Student: The target is a DUF4404 domain-containing protein from Pirellulaceae: MEDKLSELRQTLQELQKELRDVDQLDDETRGRLEGVMESINDALHREDTAALAHPSLRETLEERSSHLEDTSYPSLTRVLNNLADILGNSGL

The starting antibody Fv, with each chain numbered sequentially, is: VH: QVQLVQSGAEVKKPGASVKVSCKAFGYIFTRDYIHWVRQAPGQGLEWVGWINLNSGRTNYAQKFQGRVTMTRDTSISTAYMELSRLRSDDTAVYYCARYRIGKTAFDIWGQGTMVTVSS VL: DIQMTQSPSSVSASVGDRVTIACRASESINDELNWYQQRPGKAPQLLIYAADKLQSGVPSRFSGSGSGTDFTLTINSLQPEDFATYYCQQFDLFYSTFGGGTKLEIK

A model of the two together, with the target as the first chain:
């Protein structure tokens, strides 16, 4: 559990860094990724592992990752897939 | 020109509330967060919290939980911060600042709003 | 919460001098460190973001360096308009923490 939460925090930092470096991301994708980041950060702050398991977080990441595969953001897409994988593992 | 323009100075008594406005010009308002930062006379900068302008979601520093409310009206490109149950140590200049997640910094600041709390 | 410690709290220097201001985080913050300048009676202005990236319109005499816990703002060849207070800032989506400030005064 602790290792999974630490990996989650690290991957959120990577997502923030990717969003900082990407300047032409569409508004819908940016907004949805912001919402996921806010929700994960809140759940980590509150130590609410049930909120981290809510399927809407993983589903949003997977759907946005799929959307981005058509737009050539490979580094961001990799981070989204990694984050979705962490959330989908039962160790949360 | 991109800028944030804040409402004018306020003088309040202890126990009252104050609502400060922050109007954005020259850019797409809902693409960013607005953060609020205050500065007591002769003191450093103190972060109050943020609002996501698109969703309306907020996050407040623990010190202000239960006393601060941040809102926005996207139709007039304006963010608001309301601070209740004022006390004398709330006397400060209150700034709004724009945060772009892609930059992780406050790149545009309002001019500040002096709020004075005195009996 | 992350604590940000700035040093020195004040410094006197002359026009043309090189000044270095330090900021230390209580735990690693990678490169999530910003620098702001505040002239008397004015709002803060962004100088440096992501530890070492110069904000648009900021003179090249300003530079930032560091990663992890130790960060430095350097001002080369001070100009009269550089006499101000400087703040470092750690920021993530949960919290922002400012350093205590460094007042740069003309000698």
């Amino acid at each position: 559990m602790e290792d999974k939460l630490s990996e989650l925090r690290q991957t959120l930092q990577e997502l923030q860094k990717e969003l900082r470096d990407v300047d032409q991301l569409d508004d819908e994708t940016r907004g949805r990724l912001e919402g996921v980041m806010e929700s994960i950060n809140d759940a980590l702050h509150r130590e609410d592992t049930a909120a981290l398991a809510h399927p809407s977080l993983r589903e949003t990441l997977e759907e946005r990752s799929s959307h981005l595969e058509d737009t050539s953001y490979p580094s961001l897409t990799r981070v989204l897939n990694n984050l979705a994988d962490i959330l989908g593992n039962s160790g949360l | 020109q991109v800028q944030l323009v804040q409402s004018g100075a306020e003088v309040k008594k202890p126990g009252a509330s104050v609502k400060v406005s922050c109007k954005a010009f020259g850019y797409i308002f809902t693409r960013d967060y607005i953060h609020w930062v205050r500065q007591a006379p002769g003191q450093g900068l103190e972060w109050v919290g943020w609002i996501n302008l698109n969703s309306g979601r907020t996050n407040y520093a623990q010190k202000f939980q239960g006393r601060v409310t941040m809102t926005r009206d996207t139709s007039i490109s304006t963010a608001y911060m309301e601070l209740s149950r004022l006390r004398s140590d709330d006397t400060a200049v209150y700034y709004c600042a724009r945060y772009r997640i892609g930059k992780t910094a406050f790149d545009i600041w309002g001019q500040g709003t002096m709020v004075t709390v005195s009996s | 919460d992350i604590q940000m410690t700035q040093s020195p709290s004040s410094v006197s220097a002359s026009v043309g001098d090189r000044v270095t201001i330090a900021c230390r985080a209580s735990e690693s913050i990678n490169d999530e460190l910003n620098w702001y300048q505040q002239r008397p009676g004015k709002a803060p202005q962004l100088l440096i973001y992501a530890a070492d990236k110069l904000q648009s319109g900021v003179p090249s005499r300003f530079s930032g360096s560091g990663s992890g816990t130790d960060f430095t703002l350097t001002i080369n060849s001070l100009q009269p308009e550089d006499f101000a207070t400087y703040y470092c800032q750690q920021f993530d989506l949960f919290y922002s923490t400012f350093g205590g400030g460094t007042k740069l005064e003309i000698k």

Tutor: All structures and effects on binding here come from computed models of the complex, not from measurements.

Student: What does VL D92L do in the first round?

Tutor: It is expected to enhance affinity, making this the current lead. The CDR-L3 aspartate only grazes target Q16, whereas leucine rests against target Q13, probably a better fit for that helix surface. VL E32 also gains contact with target Q16 and a salt bridge to R20, and the VL F91 backbone hydrogen-bonds to target Q16.

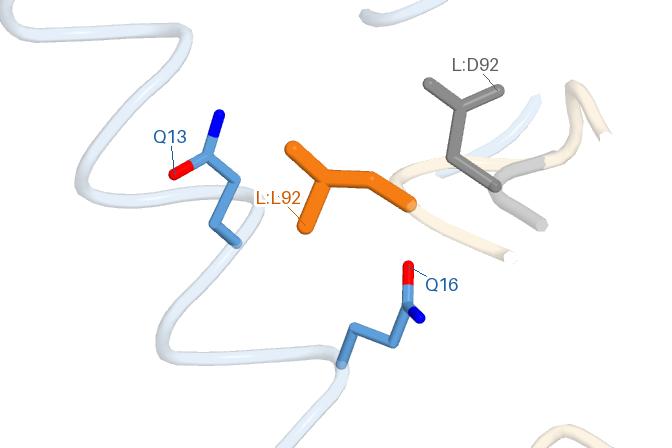
VL D92L beside target Q13 and Q16, with the old side chain gray, the new one orange and target residues blue. The close-ups each come from a single predicted structure, whose polar contacts are dashed; some don't hold up in repeat predictions, and the text doesn't count them.

Student: And VH N52K + VL E32Y?

Tutor: The pair is expected to reduce affinity and is dropped. VH K52 replaces a hydrogen bond to target E38 with salt bridges to E34 and E38. VL Y32 lies against target Q16 and K17 and hydrogen-bonds to the target backbone, but target R20 loses its salt bridge to VL E32 and its contact with VL A50. Those losses may outweigh the gains.

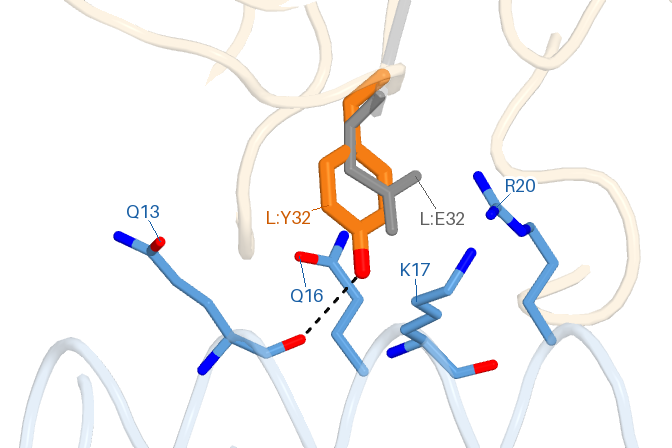
VL E32Y with target Q13, Q16, K17 and R20.

Student: What about VH W50H + VL Y95N?

Tutor: Predicted affinity hardly moves, so the current lead stays. VH W50 leans on target E38 and VL Y95 on target H45, while the histidine only brushes E38 and the asparagine has no lasting contact. Both original rings seem dispensable.

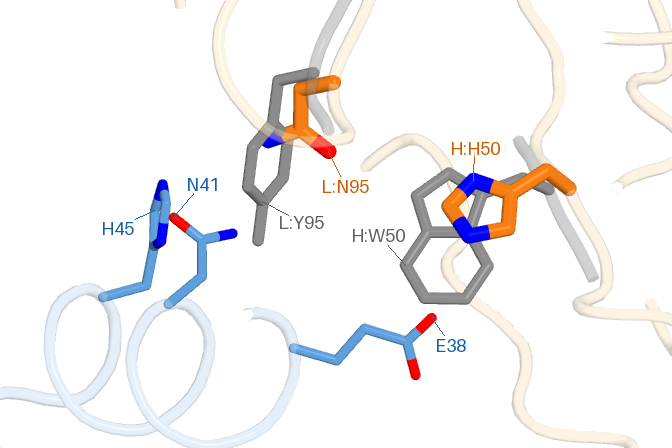
VH W50H + VL Y95N near target E38, N41 and H45.

Student: How does VH R31S + VH K103D fare?

Tutor: No real change in affinity is expected, and neither edit is kept. Serine gives up the salt bridge to target D27, and aspartate loses a faint contact with target R20. A new hydrogen bond from the VH I101 backbone to target R30 may compensate.

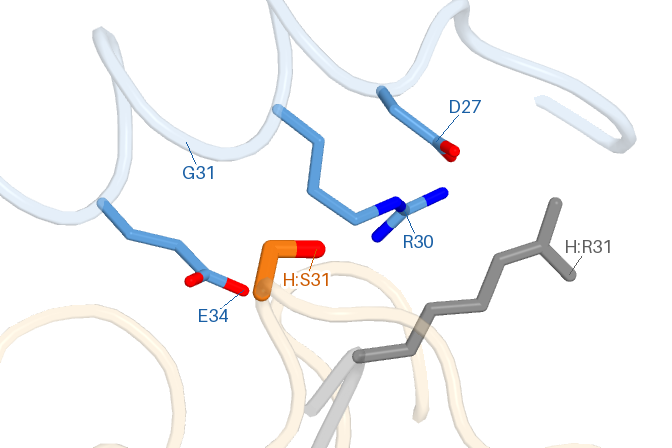
VH R31S with target D27, R30, G31 and E34.

Student: What follows from VH S55F + VL L93V?

Tutor: This round is expected to reduce affinity sharply, so it is discarded. VH F55 swaps a glancing contact with target E38 for packing against G31. VL V93 still meets target L12 and Q13 and touches N41, but its backbone hydrogen bond to N41 is gone. Valine's branching near the backbone might shift the loop, though either edit could be responsible.

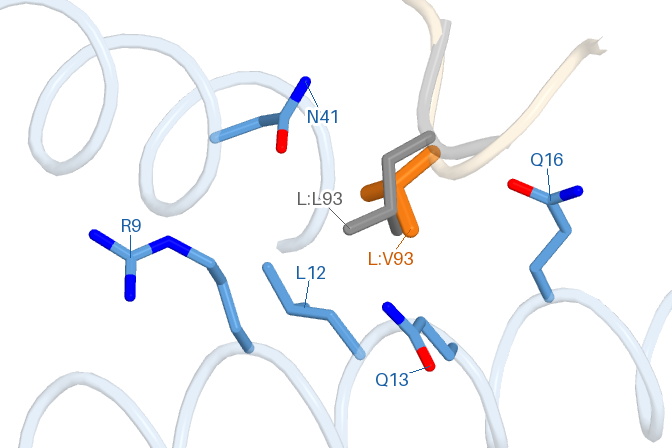
VL L93V among target R9, L12, Q13, Q16 and N41.

Student: And VH N52K alone?

Tutor: Modelled affinity stays about level, and the asparagine remains. Lysine again forms salt bridges with target E34 and E38, perhaps gaining no more than it costs to strip water from the charges. This points to VL E32Y as the problem in the earlier pair.

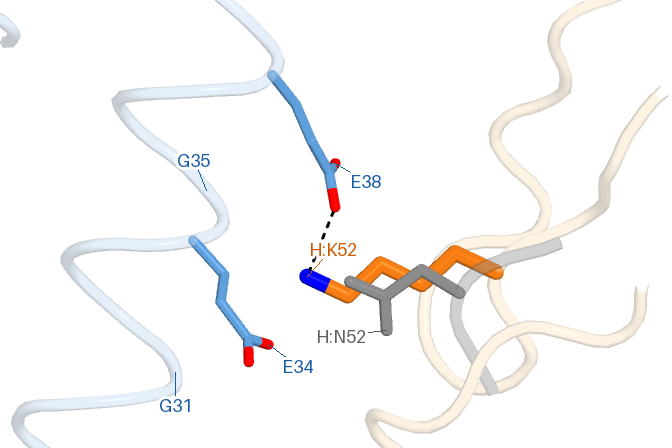
VH N52K with target G31, E34, G35 and E38.

Student: What happens with VL E32D?

Tutor: The shorter acid is expected to reduce affinity, so glutamate stays. VL E32 lies against target Q16, hydrogen-bonds to it and pairs with R20, while aspartate only hydrogen-bonds to target Q13. Reach apparently matters as well as charge.

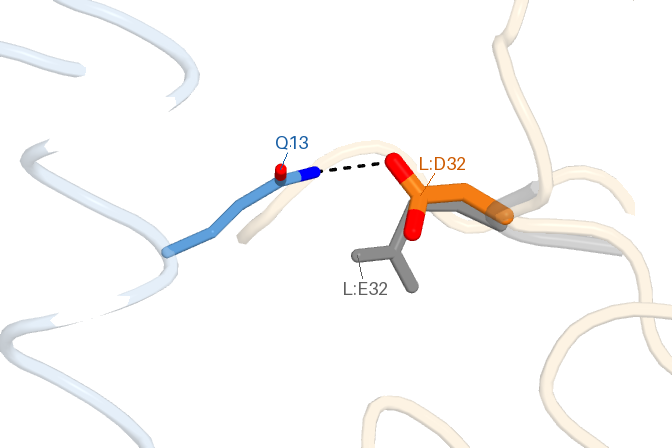
VL E32D near target Q13, with the old binder laid onto the new pose.

Student: How about VH Y33V + VL E32R?

Tutor: Together they are expected to reduce affinity greatly, and both are dropped. No reliable bound arrangement emerges, so the new contacts are unknown. The edits remove a tyrosine that hydrogen-bonds to target E38 and put a positive charge where an acid pairs with target R20. Repulsion is plausible, but the effects cannot be separated.

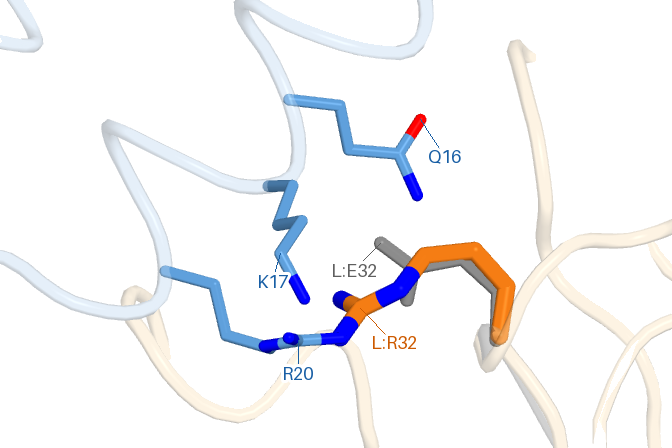
VL E32R laid onto the earlier design's pose, with target Q16, K17 and R20.

Student: What does VH W50N do?

Tutor: It should leave predicted affinity much the same, and the current lead stands. Asparagine loses tryptophan's contact with target E38, while VH R31 settles against target G31. Again the large ring looks optional.

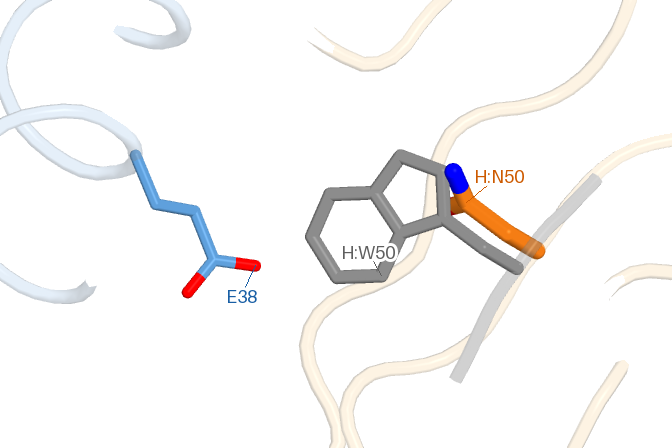
VH W50N beside target E38.

Student: And VH I101F + VH G102Q, in CDR-H3?

Tutor: These edits are expected to enhance affinity, and both enter the current lead. Isoleucine touches target L19, R30 and E34, while phenylalanine touches L19, E34 and M37, a partly hydrophobic patch that may suit a ring. Glutamine, like the glycine it replaces, only skims target R20 and R30, and VL E32 loses its packing against target Q16. Neither edit can take the credit alone.

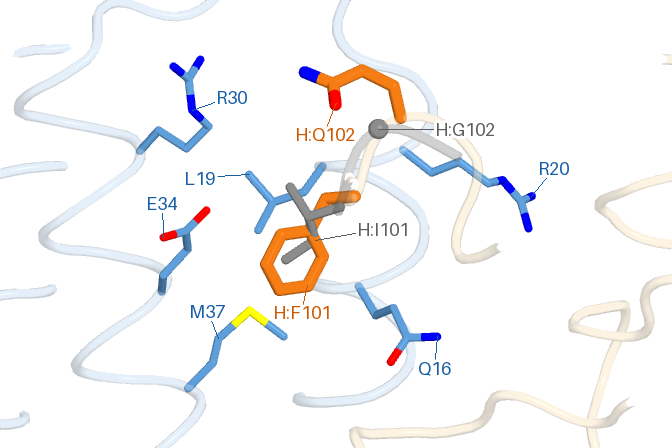
VH I101F + VH G102Q with target Q16, L19, R20, R30, E34 and M37.

Student: What comes of VL N30G?

Tutor: Expected affinity is essentially unchanged, and the edit is left behind. The asparagine makes only a marginal contact with target Q13, so there seems little to lose. Glycine makes no stable contact, and VL E32 again nestles against target Q16.

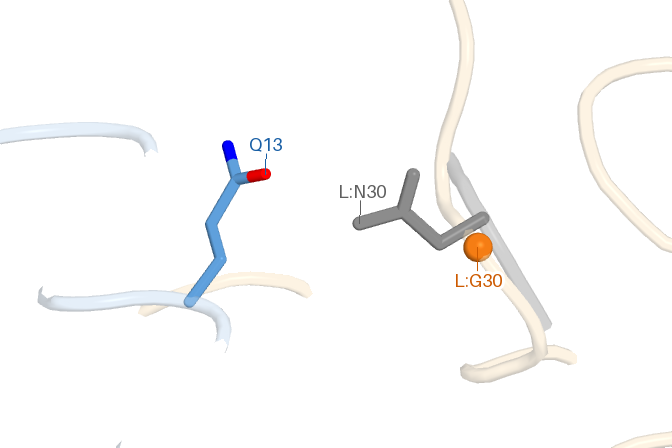
VL N30G beside target Q13.

Student: And VH R57H?

Tutor: The prediction is for similar affinity, so arginine stays. It lies along target E38, forms a salt bridge there and hydrogen-bonds to S39. Histidine offers just a hydrogen bond to target E38, suggesting that this salt bridge is not essential.

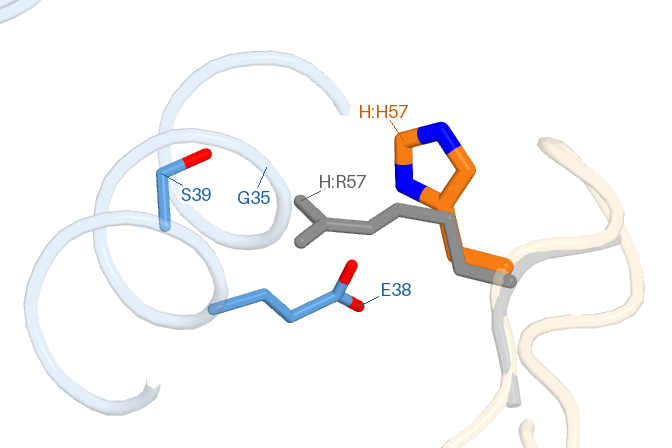
VH R57H with target G35, E38 and S39.

Student: What is the effect of VL F91Q + VL L92R?

Tutor: They are expected to reduce affinity severely and are set aside. VL Q91 loses the backbone hydrogen bond to target Q16. VL R92 still touches target Q13 but brings its positive charge near target R9. VL E32 also loses its bonds to target Q16 and R20, and VL A50 leaves R20. New VH contacts with target Q16, R20 and E34 apparently cannot make up the difference.

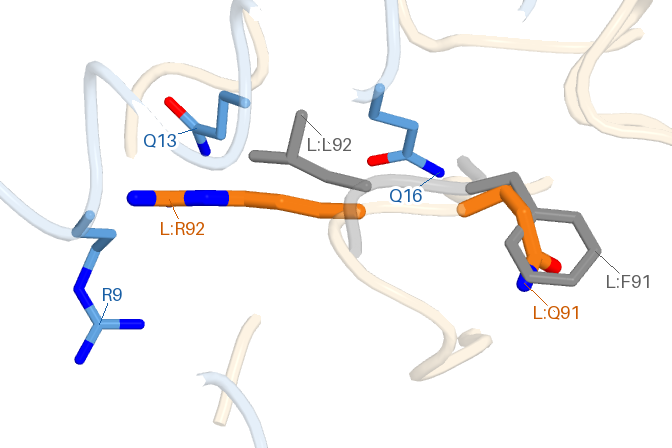
VL F91Q + VL L92R near target R9, Q13 and Q16.

Student: What about VL F94Y?

Tutor: The added hydroxyl is expected to reduce affinity, so phenylalanine stays. Both rings sit in CDR-L3 against target M37, E38 and N41, so the contacts do not explain the loss. One possibility is that the polar group is costly to bury there.

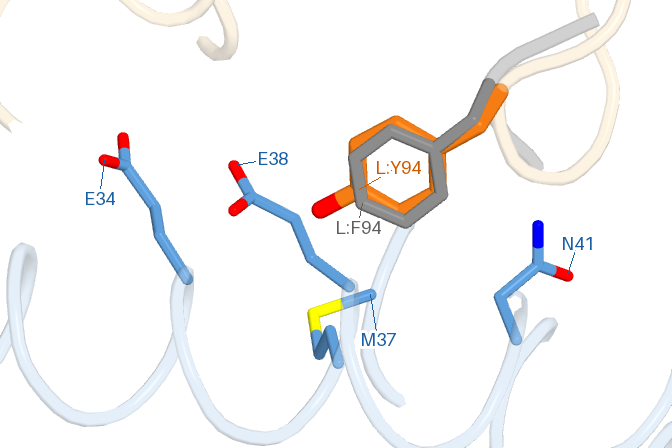
VL F94Y with target E34, M37, E38 and N41.

Student: How does VH Y33R turn out?

Tutor: Affinity is predicted to hold steady, and tyrosine is retained. Its hydrogen bond and packing with target E38 give way to a salt bridge, while VH R57 gains one with target D42. Either way of engaging target E38 seems acceptable.

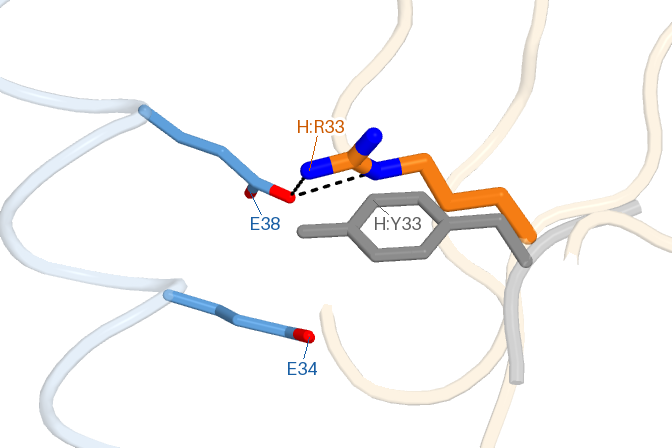
VH Y33R beside target E34 and E38.

Student: And VL A50L, in CDR-L2?

Tutor: Leucine is expected to reduce affinity steeply and is not adopted. It touches target R20 just as alanine does, but CDR-H3 rearranges its contacts. VH T104 comes away from target Q16 and R20, and VH F101 trades target E34 for R20. The extra bulk probably crowds that neighbouring loop.

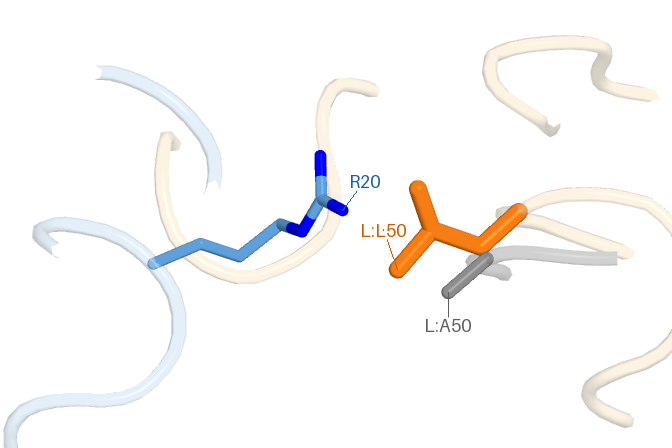
VL A50L beside target R20.

Student: Where does VL D31E + VL F94W leave things?

Tutor: The combination is expected to reduce affinity, so neither edit is carried forward. VL D31 forms salt bridges with target K17 and R20, and glutamate keeps only the first. Tryptophan stays against target M37 but loses E38 and N41. VH T104 gains a hydrogen bond to target R20 and VL Y95 meets target N41, seemingly too little to compensate. Either enlarged side chain could be the poorer fit.

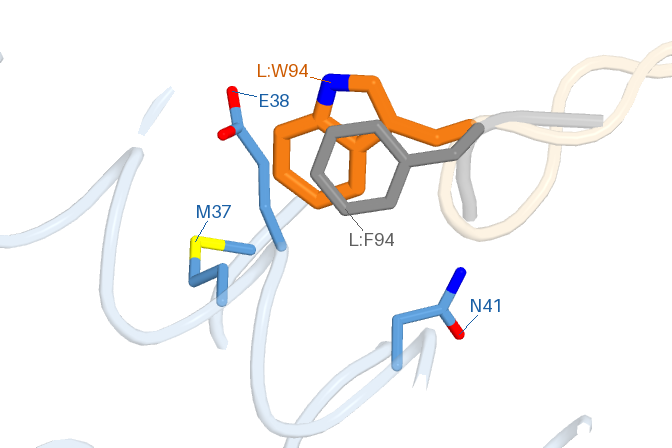
VL F94W with target M37, E38 and N41.

Student: What happens with VH Y99R?

Tutor: It is expected to enhance affinity and joins the current lead. This CDR-H3 tyrosine has no persistent target contact, and arginine only just reaches target E34, so the benefit may come from longer-range attraction or a shift in the loop. VH Y33 gains a hydrogen bond to target E34, and VH R31 settles against target D27. VH R100 also replaces VH R31 as the positive charge lying close to target R30.

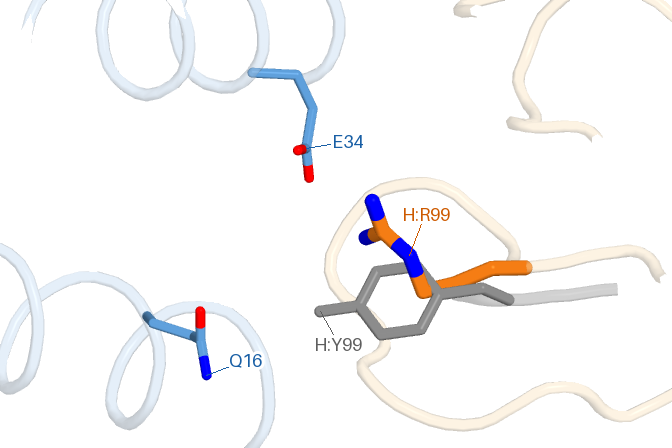
VH Y99R with target Q16 and E34.

Student: Which design comes out best overall?

Tutor: The one carrying VL D92L + VH Y99R + VH I101F + VH G102Q, which together are expected to enhance affinity greatly over the start. Its sequence is: VH: QVQLVQSGAEVKKPGASVKVSCKAFGYIFTRDYIHWVRQAPGQGLEWVGWINLNSGRTNYAQKFQGRVTMTRDTSISTAYMELSRLRSDDTAVYYCARRRFQKTAFDIWGQGTMVTVSS VL: DIQMTQSPSSVSASVGDRVTIACRASESINDELNWYQQRPGKAPQLLIYAADKLQSGVPSRFSGSGSGTDFTLTINSLQPEDFATYYCQQFLLFYSTFGGGTKLEIK

Its interface is modelled with confidence. Here VH Q102 is much more involved than when first introduced, hydrogen-bonding to target R30 and to the backbone of target L19, D23 and L25. VH F101 now lies against target R30, G31 and E34.

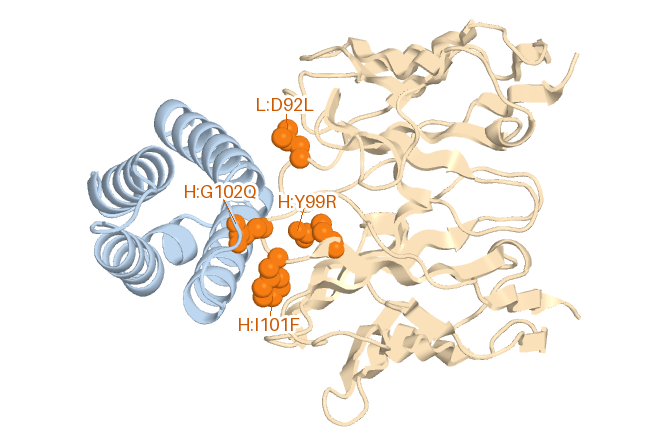
The whole final complex, with the target pale blue, the binder pale orange and side chains that differ from the start as orange spheres.

Student: So what does this target want from a binder?

Tutor: Around target Q16, K17 and R20, the predictions favor acids of suitable length, most clearly glutamate at VL 32 and probably aspartate at VL 31, with a small alanine at VL 50. In CDR-L3 they favor nonpolar side chains: leucine at VL 92 against target Q13, probably leucine at VL 93, and phenylalanine at VL 94 against target M37, E38 and N41. In CDR-H3 they favor arginine at VH 99 near target E34, along with the pairing of an aromatic VH F101 and a hydrogen-bonding VH Q102.

The VH residues around target E38, at positions 33, 50, 52 and 57, each tolerate a replacement without a predicted gain. The changes to avoid are shortening or replacing the VL 32 acid, adding bulk at VL 50 and putting a hydroxyl on the VL 94 ring. Positive charge facing target R9 or R20 from VL also looks unfavorable, though that evidence comes only from paired edits.